Editing a minibinder against a YdhG-like domain-containing protein

The binder covers a patch of a YdhG-like domain-containing protein where strands, loops and helices meet. The strands offer methionine, alanine and aromatic side chains, while the surrounding loops and helices add tyrosines, charged groups and exposed backbone. The binder has 90 residues and meets this surface with three helices. All structures and effects described here come from computation, with none measured by experiment.

Target sequence: MTSNAKTPQDYIDQLPEERKEAVNKLRNVILAQLPKGFSEGIGYGMLGYVVPHTIYPSGYHCDPKQPLPFMALASQKNSINFYHMGIYANKDIYDWFVNEFPKHSKKKLDMGKSCIRFKKPEDIPFQLIGELVAKISVEDWIATYEQNLKR

Starting binder sequence: MSEKEKRIKLGQKFFKILLEVIKELGLDNDKIWLVAMFFILFGGKITPDMTLSDLLEKFKEFKEEFKDDLDKETGEKIYEALKKKVEEEQ

A model of the two together, with the target as the first chain:
Amino acid sequence: MTSNAKTPQDYIDQLPEERKEAVNKLRNVILAQLPKGFSEGIGYGMLGYVVPHTIYPSGYHCDPKQPLPFMALASQKNSINFYHMGIYANKDIYDWFVNEFPKHSKKKLDMGKSCIRFKKPEDIPFQLIGELVAKISVEDWIATYEQNLKR
Amino acid sequence: MSEKEKRIKLGQKFFKILLEVIKELGLDNDKIWLVAMFFILFGGKITPDMTLSDLLEKFKEFKEEFKDDLDKETGEKIYEALKKKVEEEQ
């Protein structure tokens, strides 16, 4: 049911009460640091951060009606998940984030190959996430995407 | 049709099948994001001479590589349902 949200605010409003504060705070950090050109919306039932069709008309090649995705934020059953495609496409950014994480949190980094997971909302390193969000310009993401598509 | 167009149409066809499978299995939509990321990061591994069966084998590799993100049981359910759909497309 909650995966059918039409707007970011609807998504937040449908969350369990205990998740609303942390997800909304993380959303606000993302919006404050999101480089020029990216847009917020709902993508695949999650908070999505994308390159709009006005900037990249081709969109996502497998589903062109969707704009090119870059980041997403979702409240899952057991964790808040933050998805940042740039970190998995760029070893320097990946290494930077892993090395910085212990400076911002006493907890062990819970990071898969596709997302960063926060089981306890109080453990979210909001400042570090903001720094990560700011790392890749819309132009750099488009270039990375097209390079991967050519390979 | 150009090689780029063939590659894109193949990816689109497989992605539509995947959307159907995720819906039929009642899975959360974040599984769609995971697969979208796969096609973004590994899109260069799709060649214009590939078939749906070739993409199914790429998904088999993907589910093992991402088993921590896409738990083992869920990955196997998606794979088996995809396999059935791909066989029906022949």

Each design edits the running best, which at first is the starting binder.

What does A36M+G44R+D69E do? The binder's A36 and G44 form backbone hydrogen bonds with target Y60 and N148, respectively, and its D69 hydrogen-bonds to the target loop at K113 and S114. Computed binding stays about level. M36 reaches target Y44, P69 and M85, and E69 forms a salt bridge with target R117. However, the bonds to Y60 and N148 disappear, and R44 sits near the like charge of target R151. Gains and losses may cancel, and the edits are dropped.

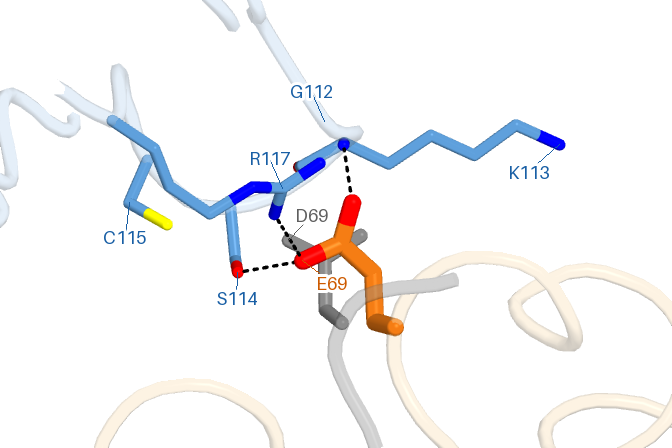
D69E beside target K113, S114 and R117, with the old side chain in gray, the new one in orange and target residues in blue. In every panel, a dashed line is a polar contact in that particular model; the discussion ignores those that don't recur across predictions.

How does F39G fare? In the binder's second helix, F39 rests against target C62. This design underperforms in silico and is set aside. G39 makes a backbone hydrogen bond to target H61, but the ring's contact is gone, and binder W33 loses touch with target F70. In this setting, the new bond apparently does not repay the lost packing.

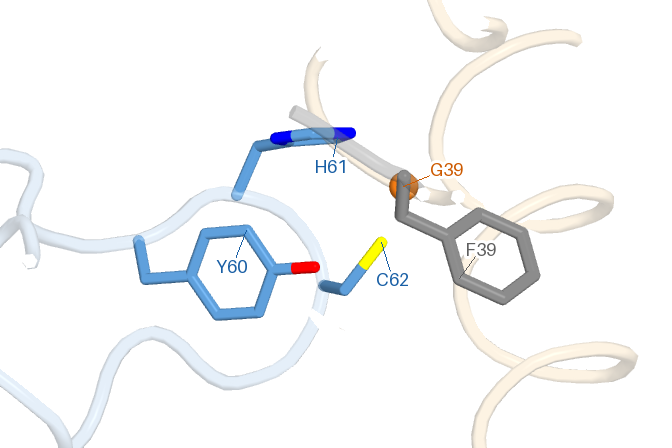
F39G with target Y60, H61 and C62.

What follows from G11S? G11, in the first helix, only grazes target C62. Computed binding goes up, and G11S is carried forward. The serine lies lightly against target H61 and C62, too little contact to explain the gain. One possibility is that replacing a flexible glycine steadies the helix beside this target loop.

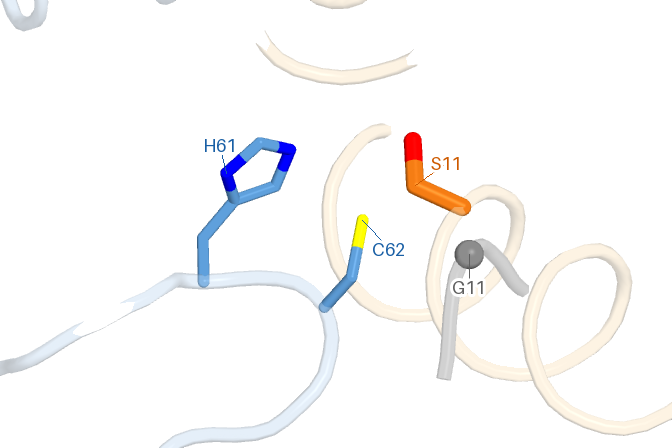
G11S with target H61 and C62.

What happens when D69K reverses a charge in the third helix? In the running best, D69 touches target G112, hydrogen-bonds to the backbone of K113 and forms a salt bridge with R117. The edit is expected to hurt, so aspartate stays. Lysine keeps the backbone bond but loses the salt bridge, and its positive charge probably sits poorly beside target K113 and R117.

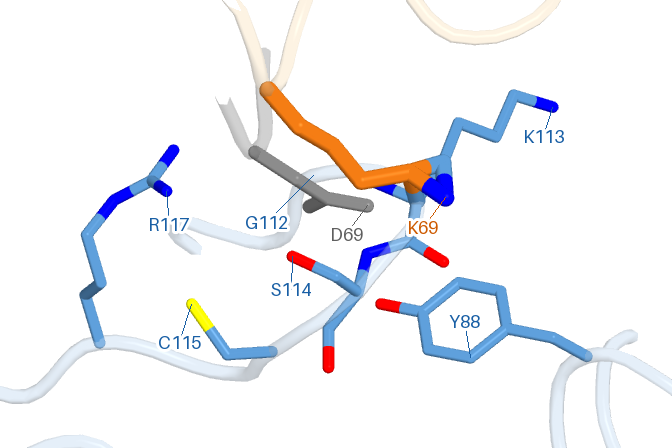
D69K with target Y88, the G112 to C115 stretch and R117.

Where does A36Q lead? The small A36, in the second helix, lies against target Y60 and bonds to it through the backbone. The design outperforms the running best in silico, and A36Q joins G11S. Glutamine preserves both interactions and extends to target Y44, while binder W33 gains a hydrogen bond to the backbone of target S114. A longer side chain plausibly fills spare room between the tyrosines. Methionine also reached Y44 earlier, but its companion edits obscure its own effect.

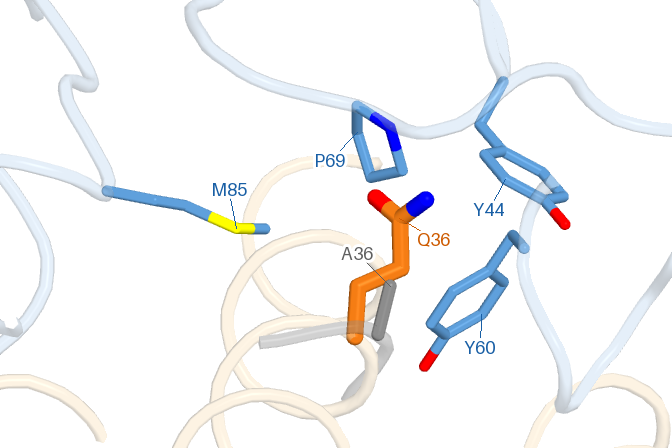
A36Q among target Y44, Y60, P69 and M85.

Does G43A make a difference? G43, late in the second helix, makes only faint contact with target N148. Computed binding is essentially unchanged, and the edit is not kept. Alanine finds no steady partner on the target, so its methyl group seems to add little in this design.

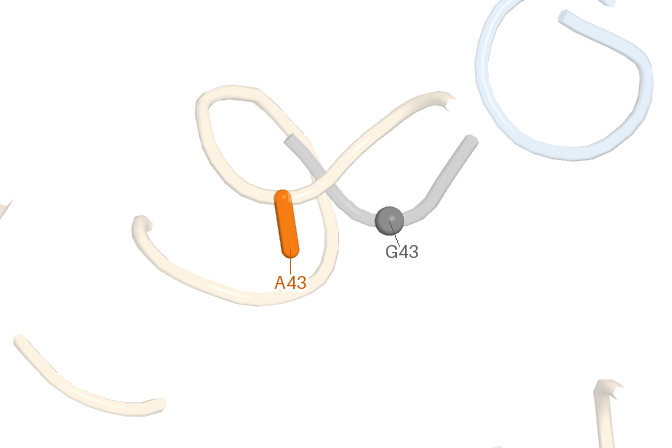
G43A, with no target residue near enough to be drawn.

What comes of I8L+L34M+F66Y? The binder's I8 touches target H61, its L34 brushes target S114, and its F66 leans on target K113. In silico, the design roughly ties with the running best, which stays in place. Each replacement keeps its predecessor's partner, although binder Q36 and G44 lose their backbone bonds to the target. These conservative edits appear to be tolerated as a group.

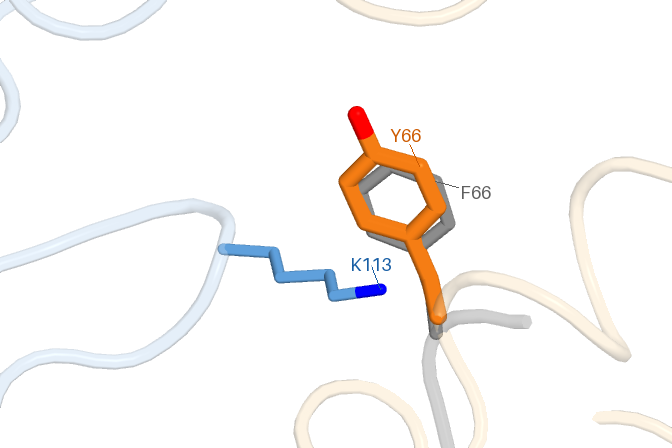
F66Y beside target K113.

How does R7K compare? From the first helix, R7 hydrogen-bonds to the backbone of target L149. The edit is expected neither to help nor to hurt, and arginine remains. Lysine bonds to the same backbone, which suggests that either long, positively charged donor can serve here.

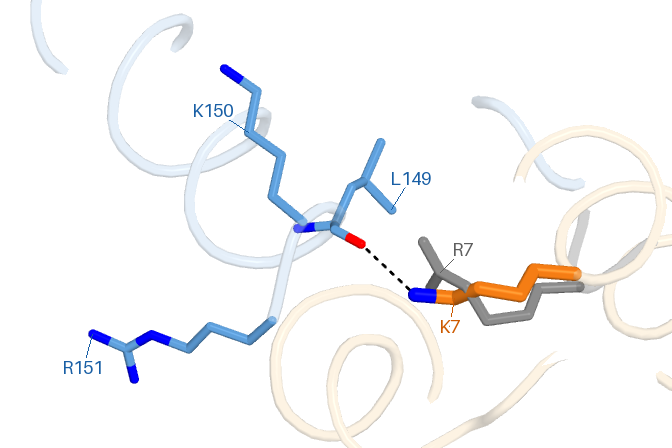
R7K with target L149, K150 and R151.

What is the effect of V35I? V35 sits in the second helix, just within reach of target Y60. Computed binding holds steady, and the edit is left behind. Isoleucine is equally marginal against Y60, so its extra carbon probably buries little additional target surface.

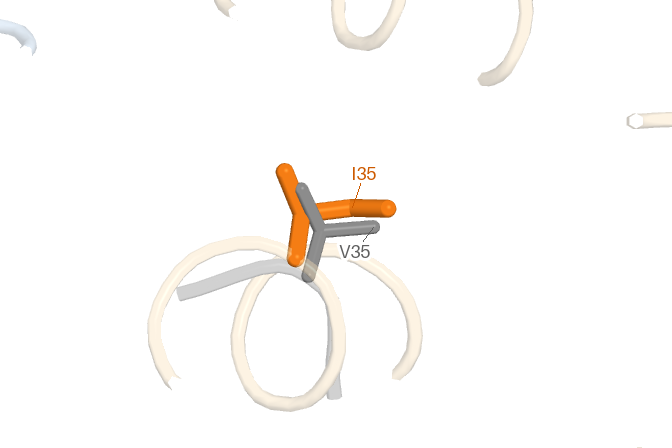
V35I, with no target residue close enough to appear.

What happens when F66L removes a ring from the third helix? F66 lies against target K113. The design performs about as well in silico as the running best and does not replace it. Leucine keeps the contact. Lysine has a long hydrocarbon stem, and an aliphatic side chain may suit it as well as an aromatic one does.

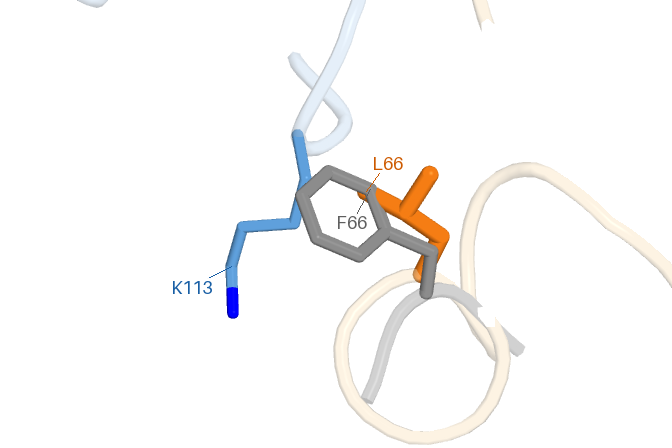
F66L beside target K113.

How does W33Y+F39L+E65N turn out? The binder's W33 nestles among target M46, M71, A72, Y83 and M85 and hydrogen-bonds to the backbone of S114. Its F39 touches target C62, and its E65 makes a backbone bond to target K113. Computed binding goes down, and the edits are discarded. L39 and N65 retain the old contacts, whereas Y33 loses target M71 and the S114 bond. Tyrosine's hydroxyl may be poorly accommodated in this largely nonpolar pocket, but the design does not isolate that edit.

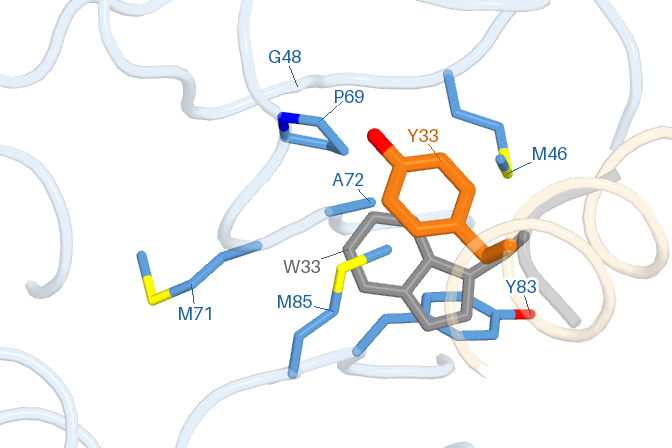
W33Y among target M46, M71, A72, Y83 and M85.

What does D68Q change? D68, in the third helix, has only a glancing contact with target R117. Computed binding remains much the same, so the running best stands. Glutamine skims target M111, G112 and R117 without engaging them firmly, suggesting that the charge at this peripheral position matters little.

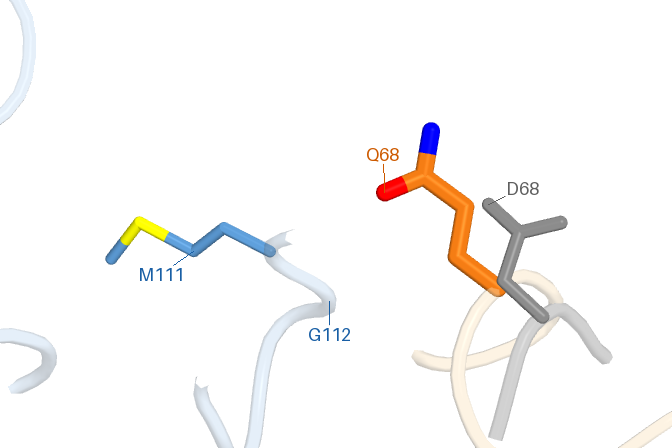
D68Q with target M111 and G112.

How does the interface respond to Q12Y? In the first helix, Q12 hydrogen-bonds to the backbone of target H61 and rests on C62. The design underperforms in silico by a wide margin and is dropped. Tyrosine spreads across target C62, D63 and P64, and binder K16 gains a salt bridge with target D63, but the H61 bond is lost. The broader contact seems a poor substitute for a well-placed hydrogen bond.

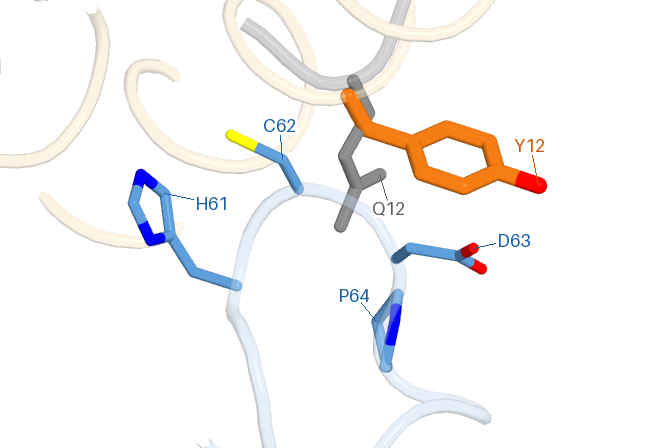
Q12Y along target H61, C62, D63 and P64.

What about Q12E+D30V+F39M? Binder Q12 bonds to the target's H61 backbone, binder D30 touches target Y83, and binder F39 meets target C62. Computed binding goes down sharply, and none of the edits is kept. V30 adds contact with target M46 and Q76, and M39 and E12 both touch C62, but the H61 bond vanishes again. Glutamate lacks the amide that lets glutamine donate a hydrogen bond, which would fit the Q12Y result. The other edits may contribute too, and binder N29 and W33 also lose bonds to the target backbone.

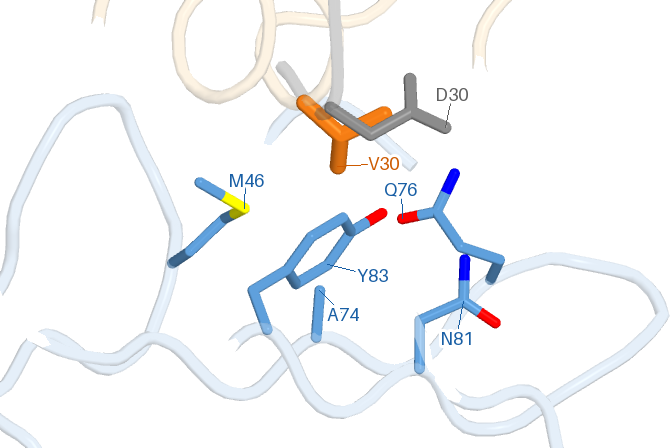
D30V with target M46, A74, Q76, N81 and Y83.

Does F66V alter the picture? The edit puts a small, branched side chain where F66 meets target K113. Computed binding shows no clear shift, and phenylalanine stays. Valine still reaches K113, as leucine and tyrosine did, so this contact appears undemanding about size.

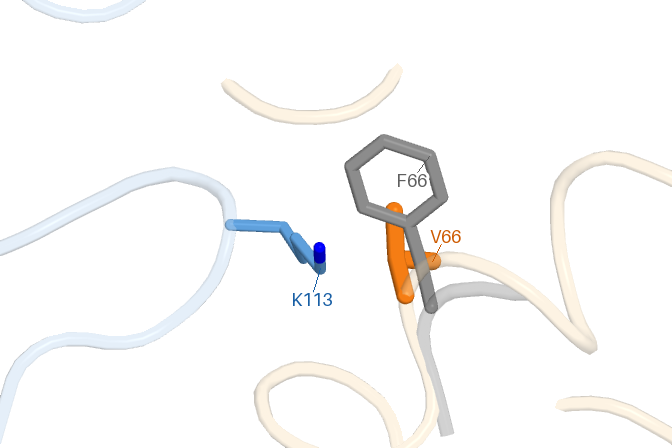
F66V beside target K113.

What results from I40L? From the second helix, I40 fits against target Y60, P69, M85, W141 and Y145. The design is on a par with the running best in silico and is not carried forward. Leucine keeps M85 and W141, gives up the others and picks up target N148, while binder Q36 and M37 gain contact with M85. The hydrophobic patch seems able to accept either shape through repacking.

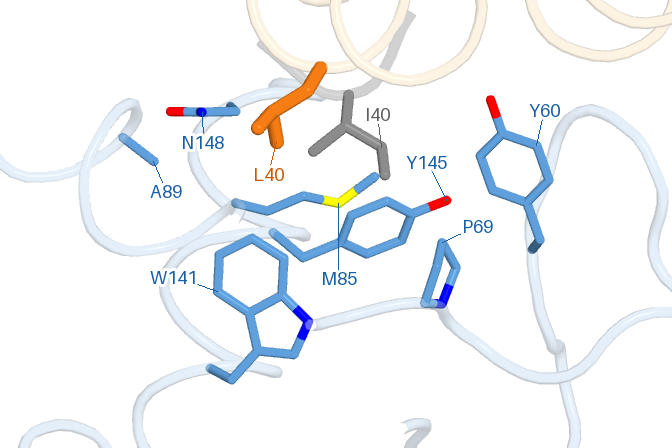
I40L among target Y60, P69, M85, W141, Y145 and N148.

What does W33F+F39G+G43A bring? Binder W33 occupies the pocket around target M71 and Y83 and bonds to the S114 backbone. Binder F39 rests on target C62, and binder G43 grazes target N148. Computed binding goes up, and this design becomes the running best. F33 gives up the S114 bond but keeps the pocket contacts and adds target F70. G39 makes a backbone bond to target H61, A43 now meets target L149, and binder D30 gains a hydrogen bond to target Q76.

Alone, F39G underperformed in an earlier background and G43A made no clear difference, while W33F has no separate test. The smaller side chains may let the second helix settle differently against the target, but the gain can be credited only to the combination.

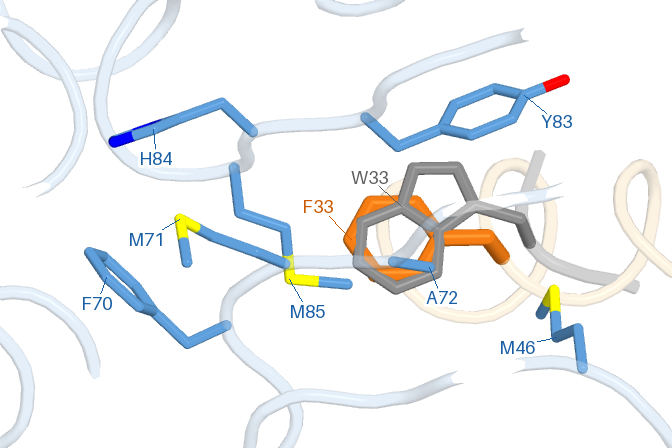
W33F among target M46, F70, M71, A72, Y83 and M85.

The best design overall carries G11S+W33F+A36Q+F39G+G43A. It far outperforms the starting binder in silico, and its interface is predicted with confidence.

Final binder sequence: MSEKEKRIKLSQKFFKILLEVIKELGLDNDKIFLVQMFGILFAGKITPDMTLSDLLEKFKEFKEEFKDDLDKETGEKIYEALKKKVEEEQ

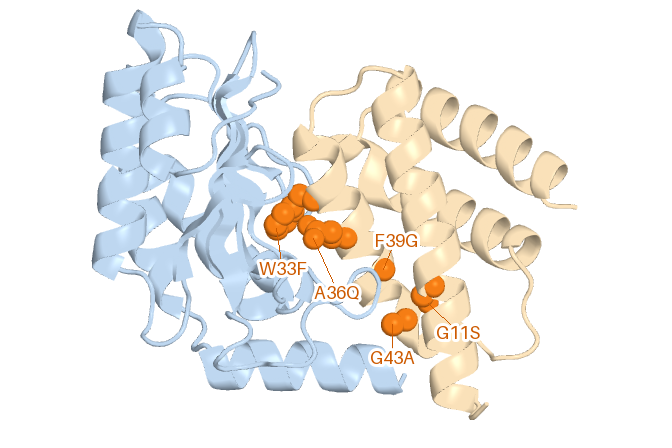
The whole final complex, with the target in pale blue, the binder in pale orange and the side chains that differ from the start as orange spheres.

Against this target, the predictions favor a second helix that supplies a nonpolar center. Binder position 33 suits an aromatic ring in the pocket formed by target M46, F70, M71, A72, Y83 and M85, with phenylalanine in the best design. Position 40 takes isoleucine or leucine against target M85, and position 36 does better with glutamine than alanine, spanning target Y44 and Y60. Glycine at 39 and alanine at 43 are favored only as part of the combination with F33.

Around that center, the predictions favor polar side chains that meet the target's backbone: glutamine at binder position 12 for target H61, arginine or lysine at 7 for target L149, and an acidic residue at 69 for the target's K113 loop. Serine is preferred to glycine at 11, while positions 35, 66 and 68 tolerate the replacements tried. The predictions argue against a positive charge at 69, against removing the side chain at 39 on its own and, less certainly, against tyrosine at 33. The largest drops in computed binding come in the designs that replace binder Q12 and lose its bond to the target backbone.